The target was a DUF3303 domain-containing protein from a Deltaproteobacteria bacterium.

Its sequence was: MLFHIQATHSYETCLANDPEKKKILRDALKSAEQKGVKIHNLVSSRPAHTLWMIVEAETFEAIDEMFEPIRAMTDAVINPVMALPAS

The site combined a helical stretch, rich in charges such as Lys22, Arg26, Lys30 and Glu33, with a strand running from Lys38 to Ser44 and, just beyond it, Arg46.

The starting binder was a nanobody: QVQLQESGGGLVQAGGSLRLSCAASGTIDDVLRTGWYRQAPGKERELVASITDYGATEYADSVKGRFTISRDNAKNTVYLQMNSLKPEDTAVYYCAVLLLREGPYFSLRTYWGQGTQVTVSS

Predicted complex (target, then binder):
Amino acid sequence: MLFHIQATHSYETCLANDPEKKKILRDALKSAEQKGVKIHNLVSSRPAHTLWMIVEAETFEAIDEMFEPIRAMTDAVINPVMALPAS
Amino acid sequence: QVQLQESGGGLVQAGGSLRLSCAASGTIDDVLRTGWYRQAPGKERELVASITDYGATEYADSVKGRFTISRDNAKNTVYLQMNSLKPEDTAVYYCAVLLLREGPYFSLRTYWGQGTQVTVSS
């Protein structure tokens, strides 16, 4: 099952200037597939303070577990999505 | 930067075995997955097998049960054991590393090896 994830952080939690929070996020992303979440694509916008991901997981619970270490640092919008057929 | 050293390709008779190696060096602390891909003449490059830093594996249906991907954590080397080889396995095999880059913001980047030829004769 595919999910689109938008994760936004506030100015108080700005990751660009906080090496400890950046490490927590890096570790969460590196461990995602161990928790059953395959990351297909990841992009970010520094001006928007936002990360976007397309991930694949069998359950929403897997994504919830992936996000636990970073839950306090981001506001996440998570939507189930479908790939459109190639034409 | 990341450098990938592939080895183990060659010519083999159908039913034979080969073991491919991919040794990664350079800035490799944030590898998410290492994979083997192949491209036969006139066809698109396809995933053969991949392995995560934590050992989770994925296989293409066409190789499941015949090929095994494994990792030597101490050497940052990933292997593809190819058994029961068939002529349709003939292709250039590429190692690829998906890396999480931590520049001014996080991004994903794939680094590719130069490829190694595998030829399976009937």
């Amino acid at each position: 099952m595919l999910f689109h994830i938008q994760a936004t952080h506030s100015y108080e939690t700005c990751l660009a200037n906080d090496p400890e929070k950046k490490k927590i996020l890096r570790d969460a992303l590196k461990s995602a597939e161990q928790k059953g979440v395959k990351i297909h694509n990841l992009v970010s916008s520094r001006p928007a303070h936002t990360l976007w991901m397309i991930v694949e997981a069998e359950t929403f619970e897997a994504i919830d577990e992936m996000f636990e270490p970073i839950r306090a640092m981001t506001d996440a919008v998570i939507n189930p999505v479908m790939a459109l057929p190639a034409s | 930067q990341v450098q990938l050293q592939e080895s183990g390709g060659g010519l083999v008779q159908a039913g034979g075995s080969l073991r491919l190696s991919c040794a990664a060096s350079g800035t490799i602390d944030d590898v998410l997955r290492t994979g083997w891909y192949r491209q036969a003449p006139g066809k698109e490059r396809e995933l053969v097998a991949s392995i995560t830093d934590y050992g989770a594996t994925e296989y293409a249906d066409s190789v499941k049960g015949r090929f095994t991907i494994s990792r030597d954590n101490a050497k940052n080397t990933v292997y593809l054991q190819m058994n029961s080889l068939k002529p349709e396995d003939t292709a250039v095999y590429y190692c690829a590393v998906l890396l999480l880059r931590e520049g001014p913001y996080f991004s994903l980047r794939t680094y590719w090896g130069q490829g190694t030829q595998v030829t399976v004769s009937s």

None of these binders was made or tested, and every structure and binding effect is a prediction. Residues are numbered sequentially along each chain, without an antibody numbering scheme. Each candidate carried binder mutations on the best design so far, the template.

The first candidate changed Arg33 to Asn in CDR1 and Glu58 to Asp in CDR2. If both were introduced, binding was predicted to weaken. The binder's Arg33 had formed a salt bridge with the target's Glu33, and its Glu58 another with the target's Lys38. The variant had no reliable pose, but losing one charge and shortening the reach of the other could have disrupted both pairs.

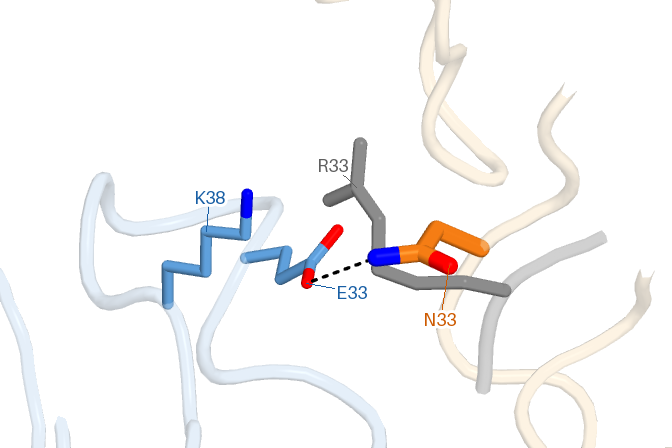
Arg33 to Asn near the target's Glu33 and Lys38, with the old side chain gray, the new one orange and target residues blue. Here and below, any dashes link polar atoms that lie close in one sampled model; the description keeps to bonds found in a majority of the models.

Next came Asp30 to Asn in CDR1, with Leu100 to Trp, Pro104 to Gly and Tyr105 to Phe in CDR3. Under these mutations, predicted affinity moved downward. Asp30 had paired with the target's Arg26 and Lys30, Leu100 had rested on its Arg26 and Leu29, and Tyr105 on its Ser44 and Arg46, while Pro104 made only glancing contact. With no dependable placement for the variant, the cause stayed open.

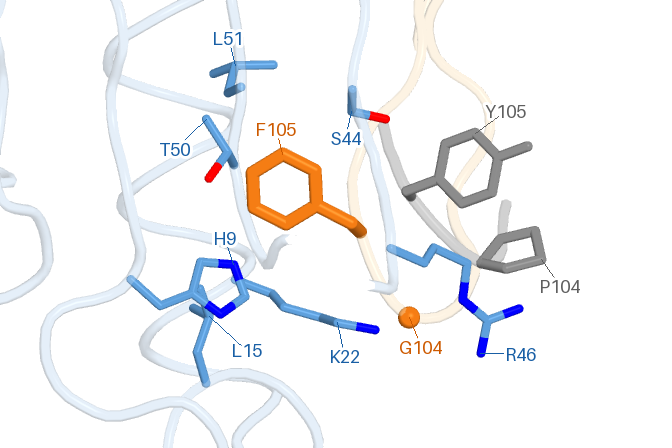
Tyr105 to Phe and Pro104 to Gly, near the target's Lys22, Ser44 and Arg46.

Taken on its own, Tyr54 to Gly in CDR2 appeared binding-neutral in the prediction, and the template stayed. The ring had lain against the target's Ser31 and Gln34, whereas glycine only grazed Gln34. The binder's Arg33 also stopped packing on the target's Glu33. These contacts seemed to contribute little.

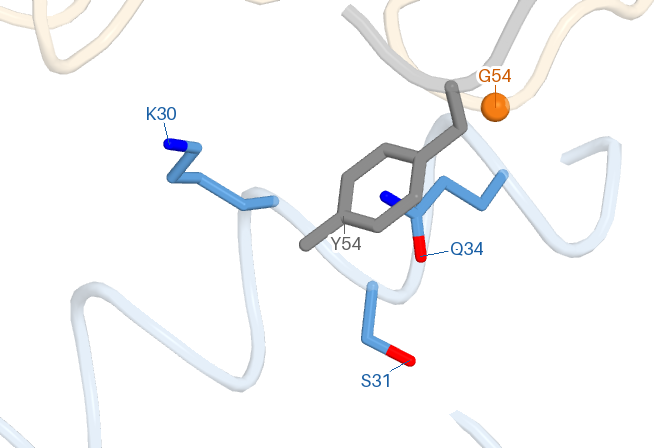
Tyr54 to Gly, beside the target's Lys30, Ser31 and Gln34.

The variant with Asp29 to Ala in CDR1 and Tyr105 to Thr was predicted to bind about as well as the template, which was retained. Asp29 had hardly reached the target's Lys30, and alanine made no lasting contact. Threonine still packed against the target's Ser44 and Arg46, suggesting that position 105 did not need a ring.

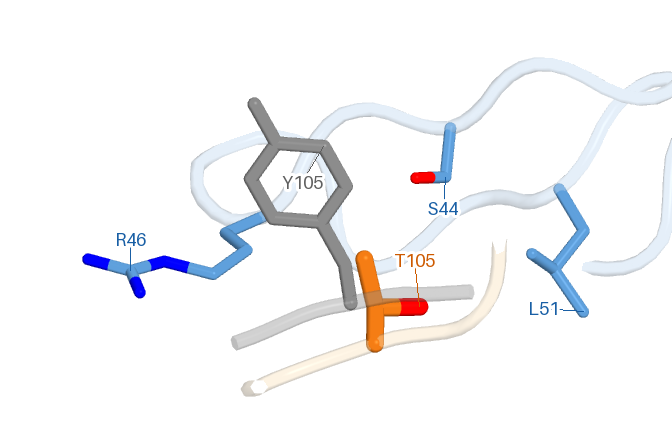
Tyr105 to Thr, beside the target's Ser44 and Arg46.

Relative to the template, Leu100 to Gln with Glu102 to Gln in CDR3 seemed to strongly disfavor the modelled complex. No trustworthy pose emerged. Leucine had covered the target's Arg26 and Leu29, and glutamate had packed on its Lys22 and paired with Arg26. Giving up a hydrophobic contact and a charge together plausibly undermined the grip on this helix.

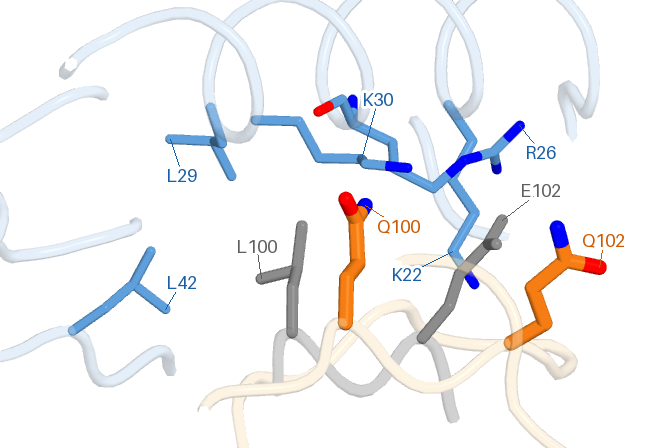
Leu100 to Gln and Glu102 to Gln, laid onto the template's pose near the target's Lys22, Arg26 and Leu29.

The next mutation was Leu108 to Thr in CDR3. Its predicted effect was a tighter hold, and this candidate became the template. Leucine had simply packed against the target's Asn41 and Leu42. Threonine kept the packing on Leu42, hydrogen-bonded to Asn41 and to the Leu42 backbone, and also joined Leu42 backbone to backbone. An exposed strand offers polar groups that leucine's side chain cannot satisfy, so a small residue with a hydroxyl probably suited it better.

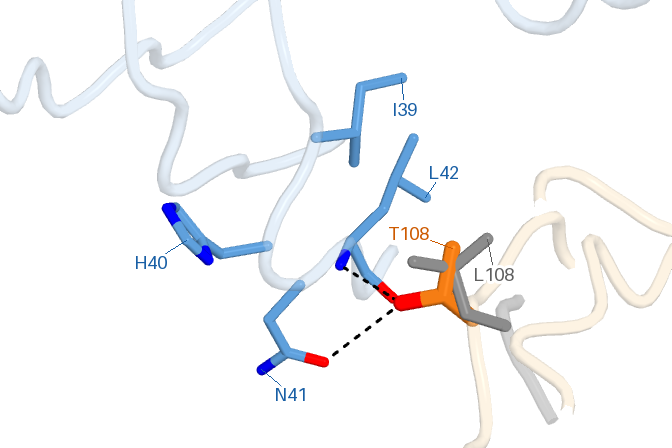
Leu108 to Thr, along the target's strand from Ile39 to Leu42.

If Thr52 to Phe in CDR2 and Thr108 to Tyr were introduced, binding was expected to weaken sharply. Thr52 had sat against the target's Glu33, and Thr108 had supplied the new hydrogen bonds to the strand. The variant could not be placed reliably. Either ring may have been too large, and tyrosine holds its hydroxyl much farther from the backbone than threonine does.

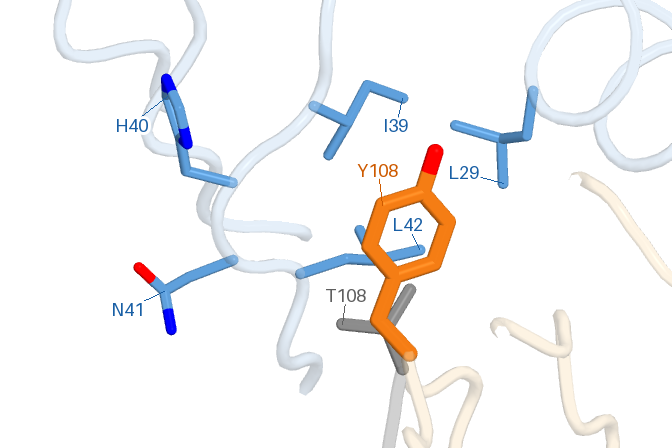
Thr108 to Tyr, near the target's Leu29, Asn41 and Leu42.

Another candidate combined Leu32 to Gln in CDR1, Tyr54 to His, Leu100 to Trp and Gly103 to Trp in CDR3. Under this set, computed affinity fell steeply, leaving no clear pose. Leu32 had packed on the target's Lys30, Tyr54 on its Gln34, and Leu100 on its Arg26 and Leu29, while Gly103 brushed its Lys22. The tryptophans might have crowded the helix, though no mutation could be singled out.

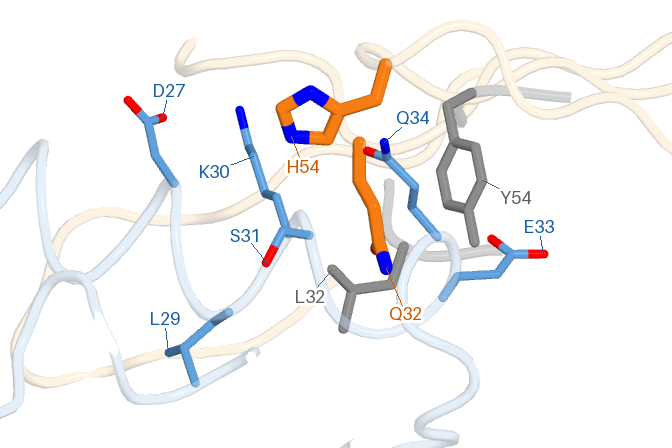
Tyr54 to His and Leu32 to Gln, near the target's Lys30, Glu33 and Gln34.

Taken as a pair, Leu100 to Trp and Tyr105 to Gln appeared to strongly disfavor predicted binding. Leu100 had met the target's Arg26 and Leu29, and Tyr105 its Ser44, Ser45 and Arg46, but the variant's placement was uncertain. Since position 105 had tolerated threonine, suspicion fell on the tryptophan, which had now appeared in several weaker candidates, though never alone.

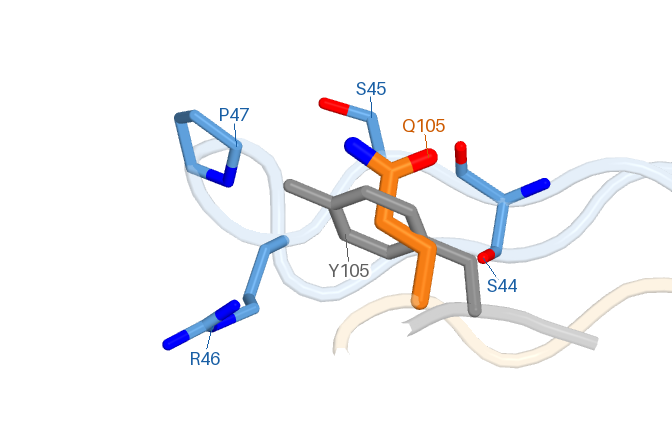
Tyr105 to Gln, beside the target's Ser44, Ser45 and Arg46.

The Tyr54 to Gly variant, now made with Thr108 present, was essentially no different from the template in predicted binding and was set aside. Packing on the target's Gln34 again dwindled to a light touch, apparently at little cost.

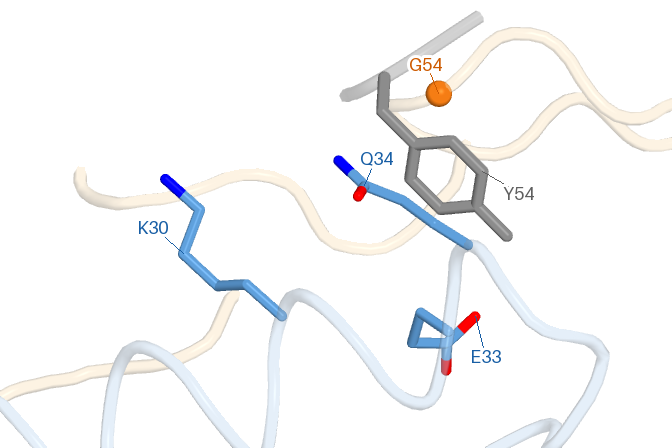
Tyr54 to Gly, near the target's Lys30, Glu33 and Gln34.

Relative to the template, the CDR3 combination of Leu98 to Phe, Gly103 to Glu, Tyr105 to Gly and Phe106 to Trp seemed to favor the modelled complex, and it became the new template. Phe98 packed on the target's Ile39 and His40, which leucine had scarcely reached. Glu103 formed salt bridges with the target's Lys22 and Arg46, where glycine had offered no charge.

Trp106 kept phenylalanine's contacts with the target's Lys22, Leu25, Arg26 and Ser44, extended to Leu29, and added a backbone-to-backbone hydrogen bond with Ser44. Gly105 gave up most of tyrosine's contact. Fuller packing and complementary charge were both plausible reasons for the gain, but the credit belonged to the set.

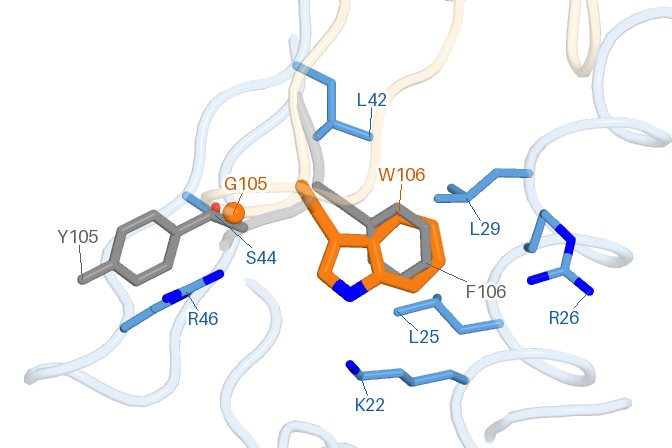
Phe106 to Trp and Tyr105 to Gly, near the target's Lys22, Leu25, Arg26, Leu29 and Ser44.

The next mutations were Asp30 to Glu and Arg33 to Phe. The predicted hold was much looser. Glu30 preserved aspartate's packing and its salt bridge with the target's Lys30. Arginine, however, had paired with the target's Glu33, packed on Lys38 despite their like charges, and hydrogen-bonded to the Ile39 backbone. Phenylalanine only skimmed Glu33, making the loss of arginine the likelier cause.

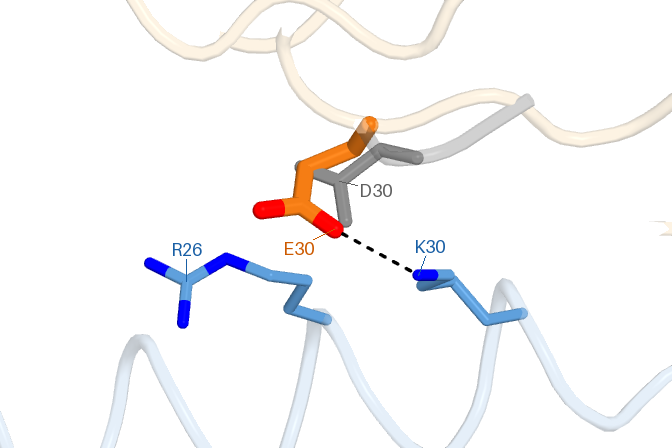
Asp30 to Glu, beside the target's Arg26 and Lys30.

If Asp30 to Tyr, Tyr54 to Lys, Leu100 to Ile and Ser107 to Gly in CDR3 were introduced, binding was predicted to weaken. Tyr30 kept the packing but lost the salt bridge with the target's Lys30, and Ile100 retained the target's Leu29 but not Arg26. Contacts at binder positions 54 and 107 changed little. The binder's Glu102 also lost a salt bridge with the target's Lys22, so the cost may have been spread along the helix.

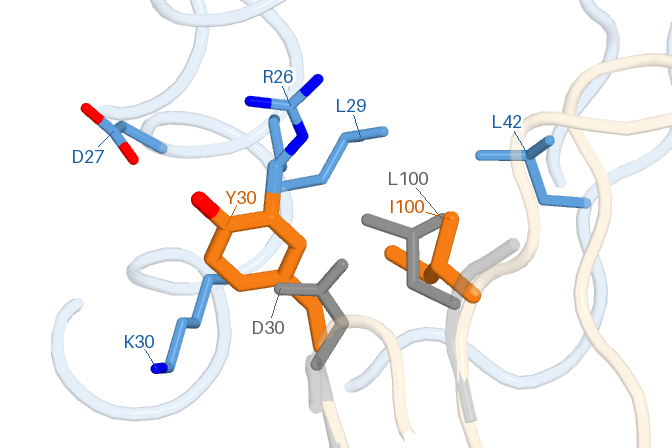
Asp30 to Tyr and Leu100 to Ile, near the target's Arg26, Leu29 and Lys30.

Under Asp30 to Ser and Tyr54 to Lys, predicted affinity moved far downward. Asp30 had paired with the target's Lys30, and Tyr54 had touched its Gln34. The variant lacked a credible pose, but removing an acid and adding a base near this lysine-rich surface may have been electrostatically unfavorable.

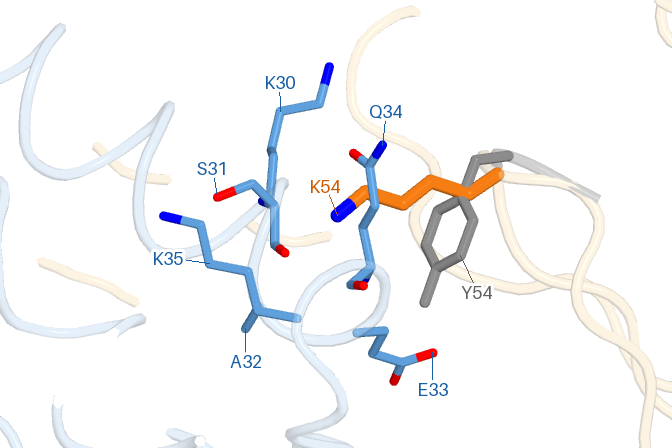
Tyr54 to Lys, laid onto the template's pose near the target's Lys30, Gln34 and Lys35.

Taken together, Asp30 to Gly, Glu103 to Gln, Pro104 to Gln and Ser107 to Ile appeared to disfavor computed binding. The first two removed salt bridges with the target's Lys30, Lys22 and Arg46, and the third lost a backbone hydrogen bond to Arg46. The binder's Glu102 also parted from the target's Arg26. Ile107 gained packing on the target's Val43, apparently too little to compensate.

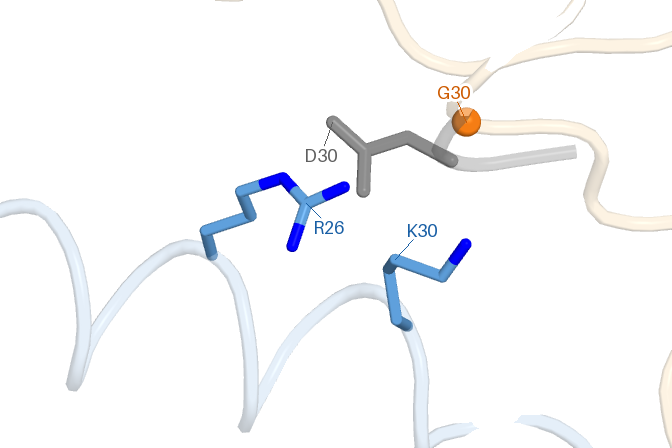
Asp30 to Gly, beside the target's Arg26 and Lys30.

The variant with Phe98 to Met and Leu100 to Phe was a weaker predicted binder than the template. Methionine hardly reached the target's Ile39 and His40, where the ring had packed. Phe100 kept leucine's partners, though the binder's Asp30 slipped off the target's Arg26. The thinner contact with the strand offered one explanation.

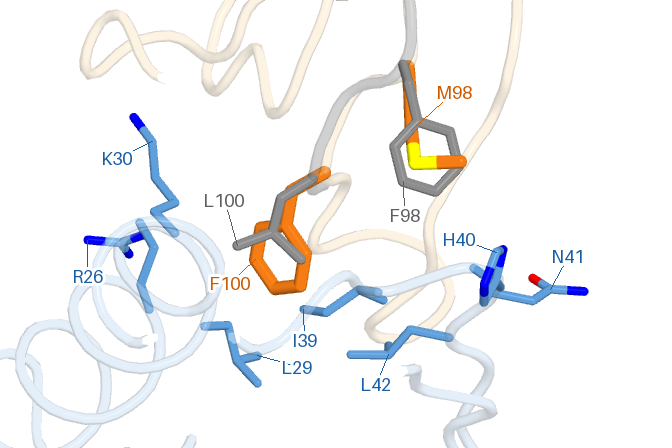
Leu100 to Phe and Phe98 to Met, near the target's Arg26, Leu29, Ile39 and His40.

Relative to the template, Asp30 to Asn with Ala56 to Val in CDR2 seemed to favor the modelled complex, and both were carried forward. Valine packed on the target's Glu33 and Gln34, where alanine had made no stable contact. Asn30 stayed against the target's Arg26 but lost Lys30, and the binder's Glu102 lost its salt bridge with Lys22. The added packing may have outweighed these losses, although neither mutation was tried alone. Evidently, binder position 30 could do without a charge.

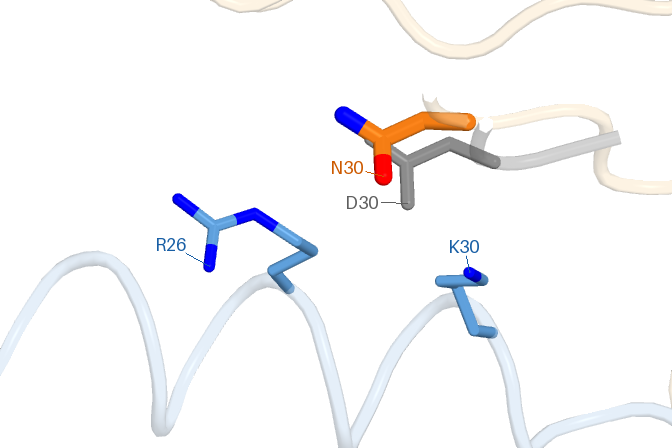
Asp30 to Asn, beside the target's Arg26 and Lys30.

Then came Arg33 to Lys, Leu100 to Phe, Pro104 to Ala and Thr108 to Met. The predicted hold was far looser. Lysine kept the salt bridge with the target's Glu33 but lost the Lys38 packing and the hydrogen bond to Ile39. Met108 packed along the strand and kept the backbone pairing with the target's Leu42, without threonine's other hydrogen bonds. Ala104 lost the bond to the target's Arg46, and the binder's Phe98 left Ile39 and His40. Phe100 additionally reached the target's Lys30, but such gains on the helix seemingly could not offset a weaker grip on the strand.

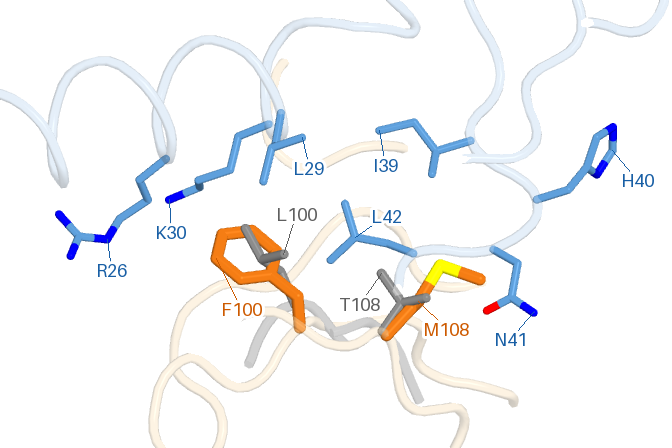
Thr108 to Met and Leu100 to Phe, near the target's Arg26, Leu29, Asn41 and Leu42.

If Ile28 to Thr in CDR1 and Tyr54 to Gly were introduced, binding was predicted to stay about the same, and the template stood. Neither residue at binder position 28 held a contact. Glycine shed tyrosine's packing on the target's Lys30, Ser31 and Gln34, and the binder's Val56 left Glu33. The contacts did not explain why this cost so little.

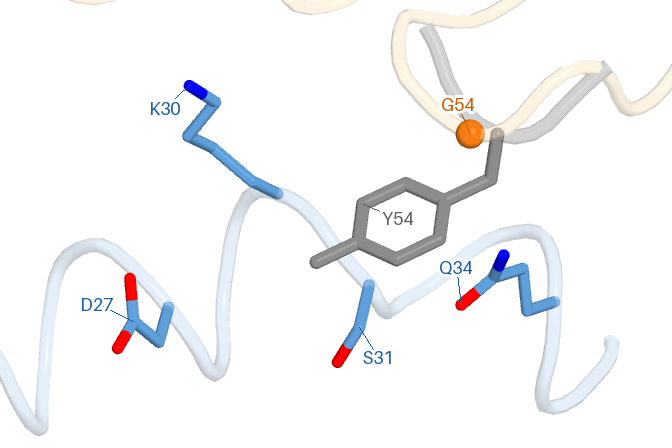
Tyr54 to Gly, near the target's Lys30, Ser31 and Gln34.

The best design overall therefore carried Asp30 to Asn, Ala56 to Val, Leu98 to Phe, Gly103 to Glu, Tyr105 to Gly, Phe106 to Trp and Leu108 to Thr. It was predicted to bind far better than the starting nanobody, with moderate confidence in the modelled interface.

Its sequence was: QVQLQESGGGLVQAGGSLRLSCAASGTIDNVLRTGWYRQAPGKERELVASITDYGVTEYADSVKGRFTISRDNAKNTVYLQMNSLKPEDTAVYYCAVFLLREEPGWSTRTYWGQGTQVTVSS

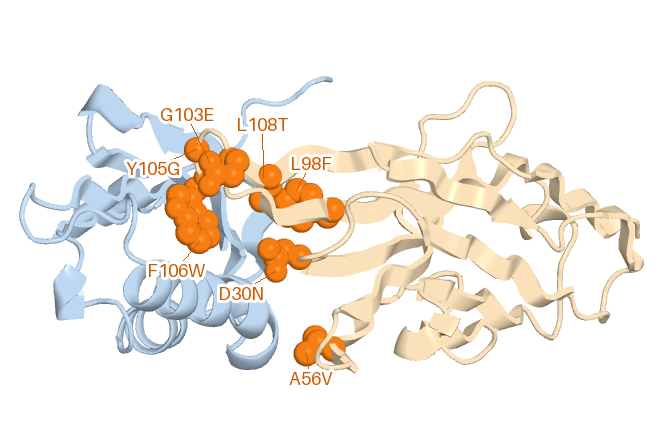
The final complex, with the target pale blue, the binder pale orange and the side chains that differ from the start as orange spheres.

The predictions favored a binder that held both helix and strand, mainly through CDR3. The clearest preference was for a small hydrogen-bonding residue, threonine, at binder position 108, against the target's Asn41 and Leu42. The other preferences were inferred from combined mutations. They included aromatic side chains at binder positions 98 and 106, over the target's Ile39 and His40 and its Leu25 and Leu29 respectively, and leucine at 100. Glutamates at 102 and 103 faced the target's Arg26 and Lys22, valine at 56 covered its Glu33 and Gln34, and arginine at 33 linked its Glu33 to the Ile39 backbone.

The binder's tyrosines at 54 and 105 appeared dispensable. The mutations to avoid, as far as the predictions could separate them, were those that replaced the binder's Arg33 or Leu100, neutralized its CDR3 glutamates, put lysine at 54, or traded Thr108 for something bulkier.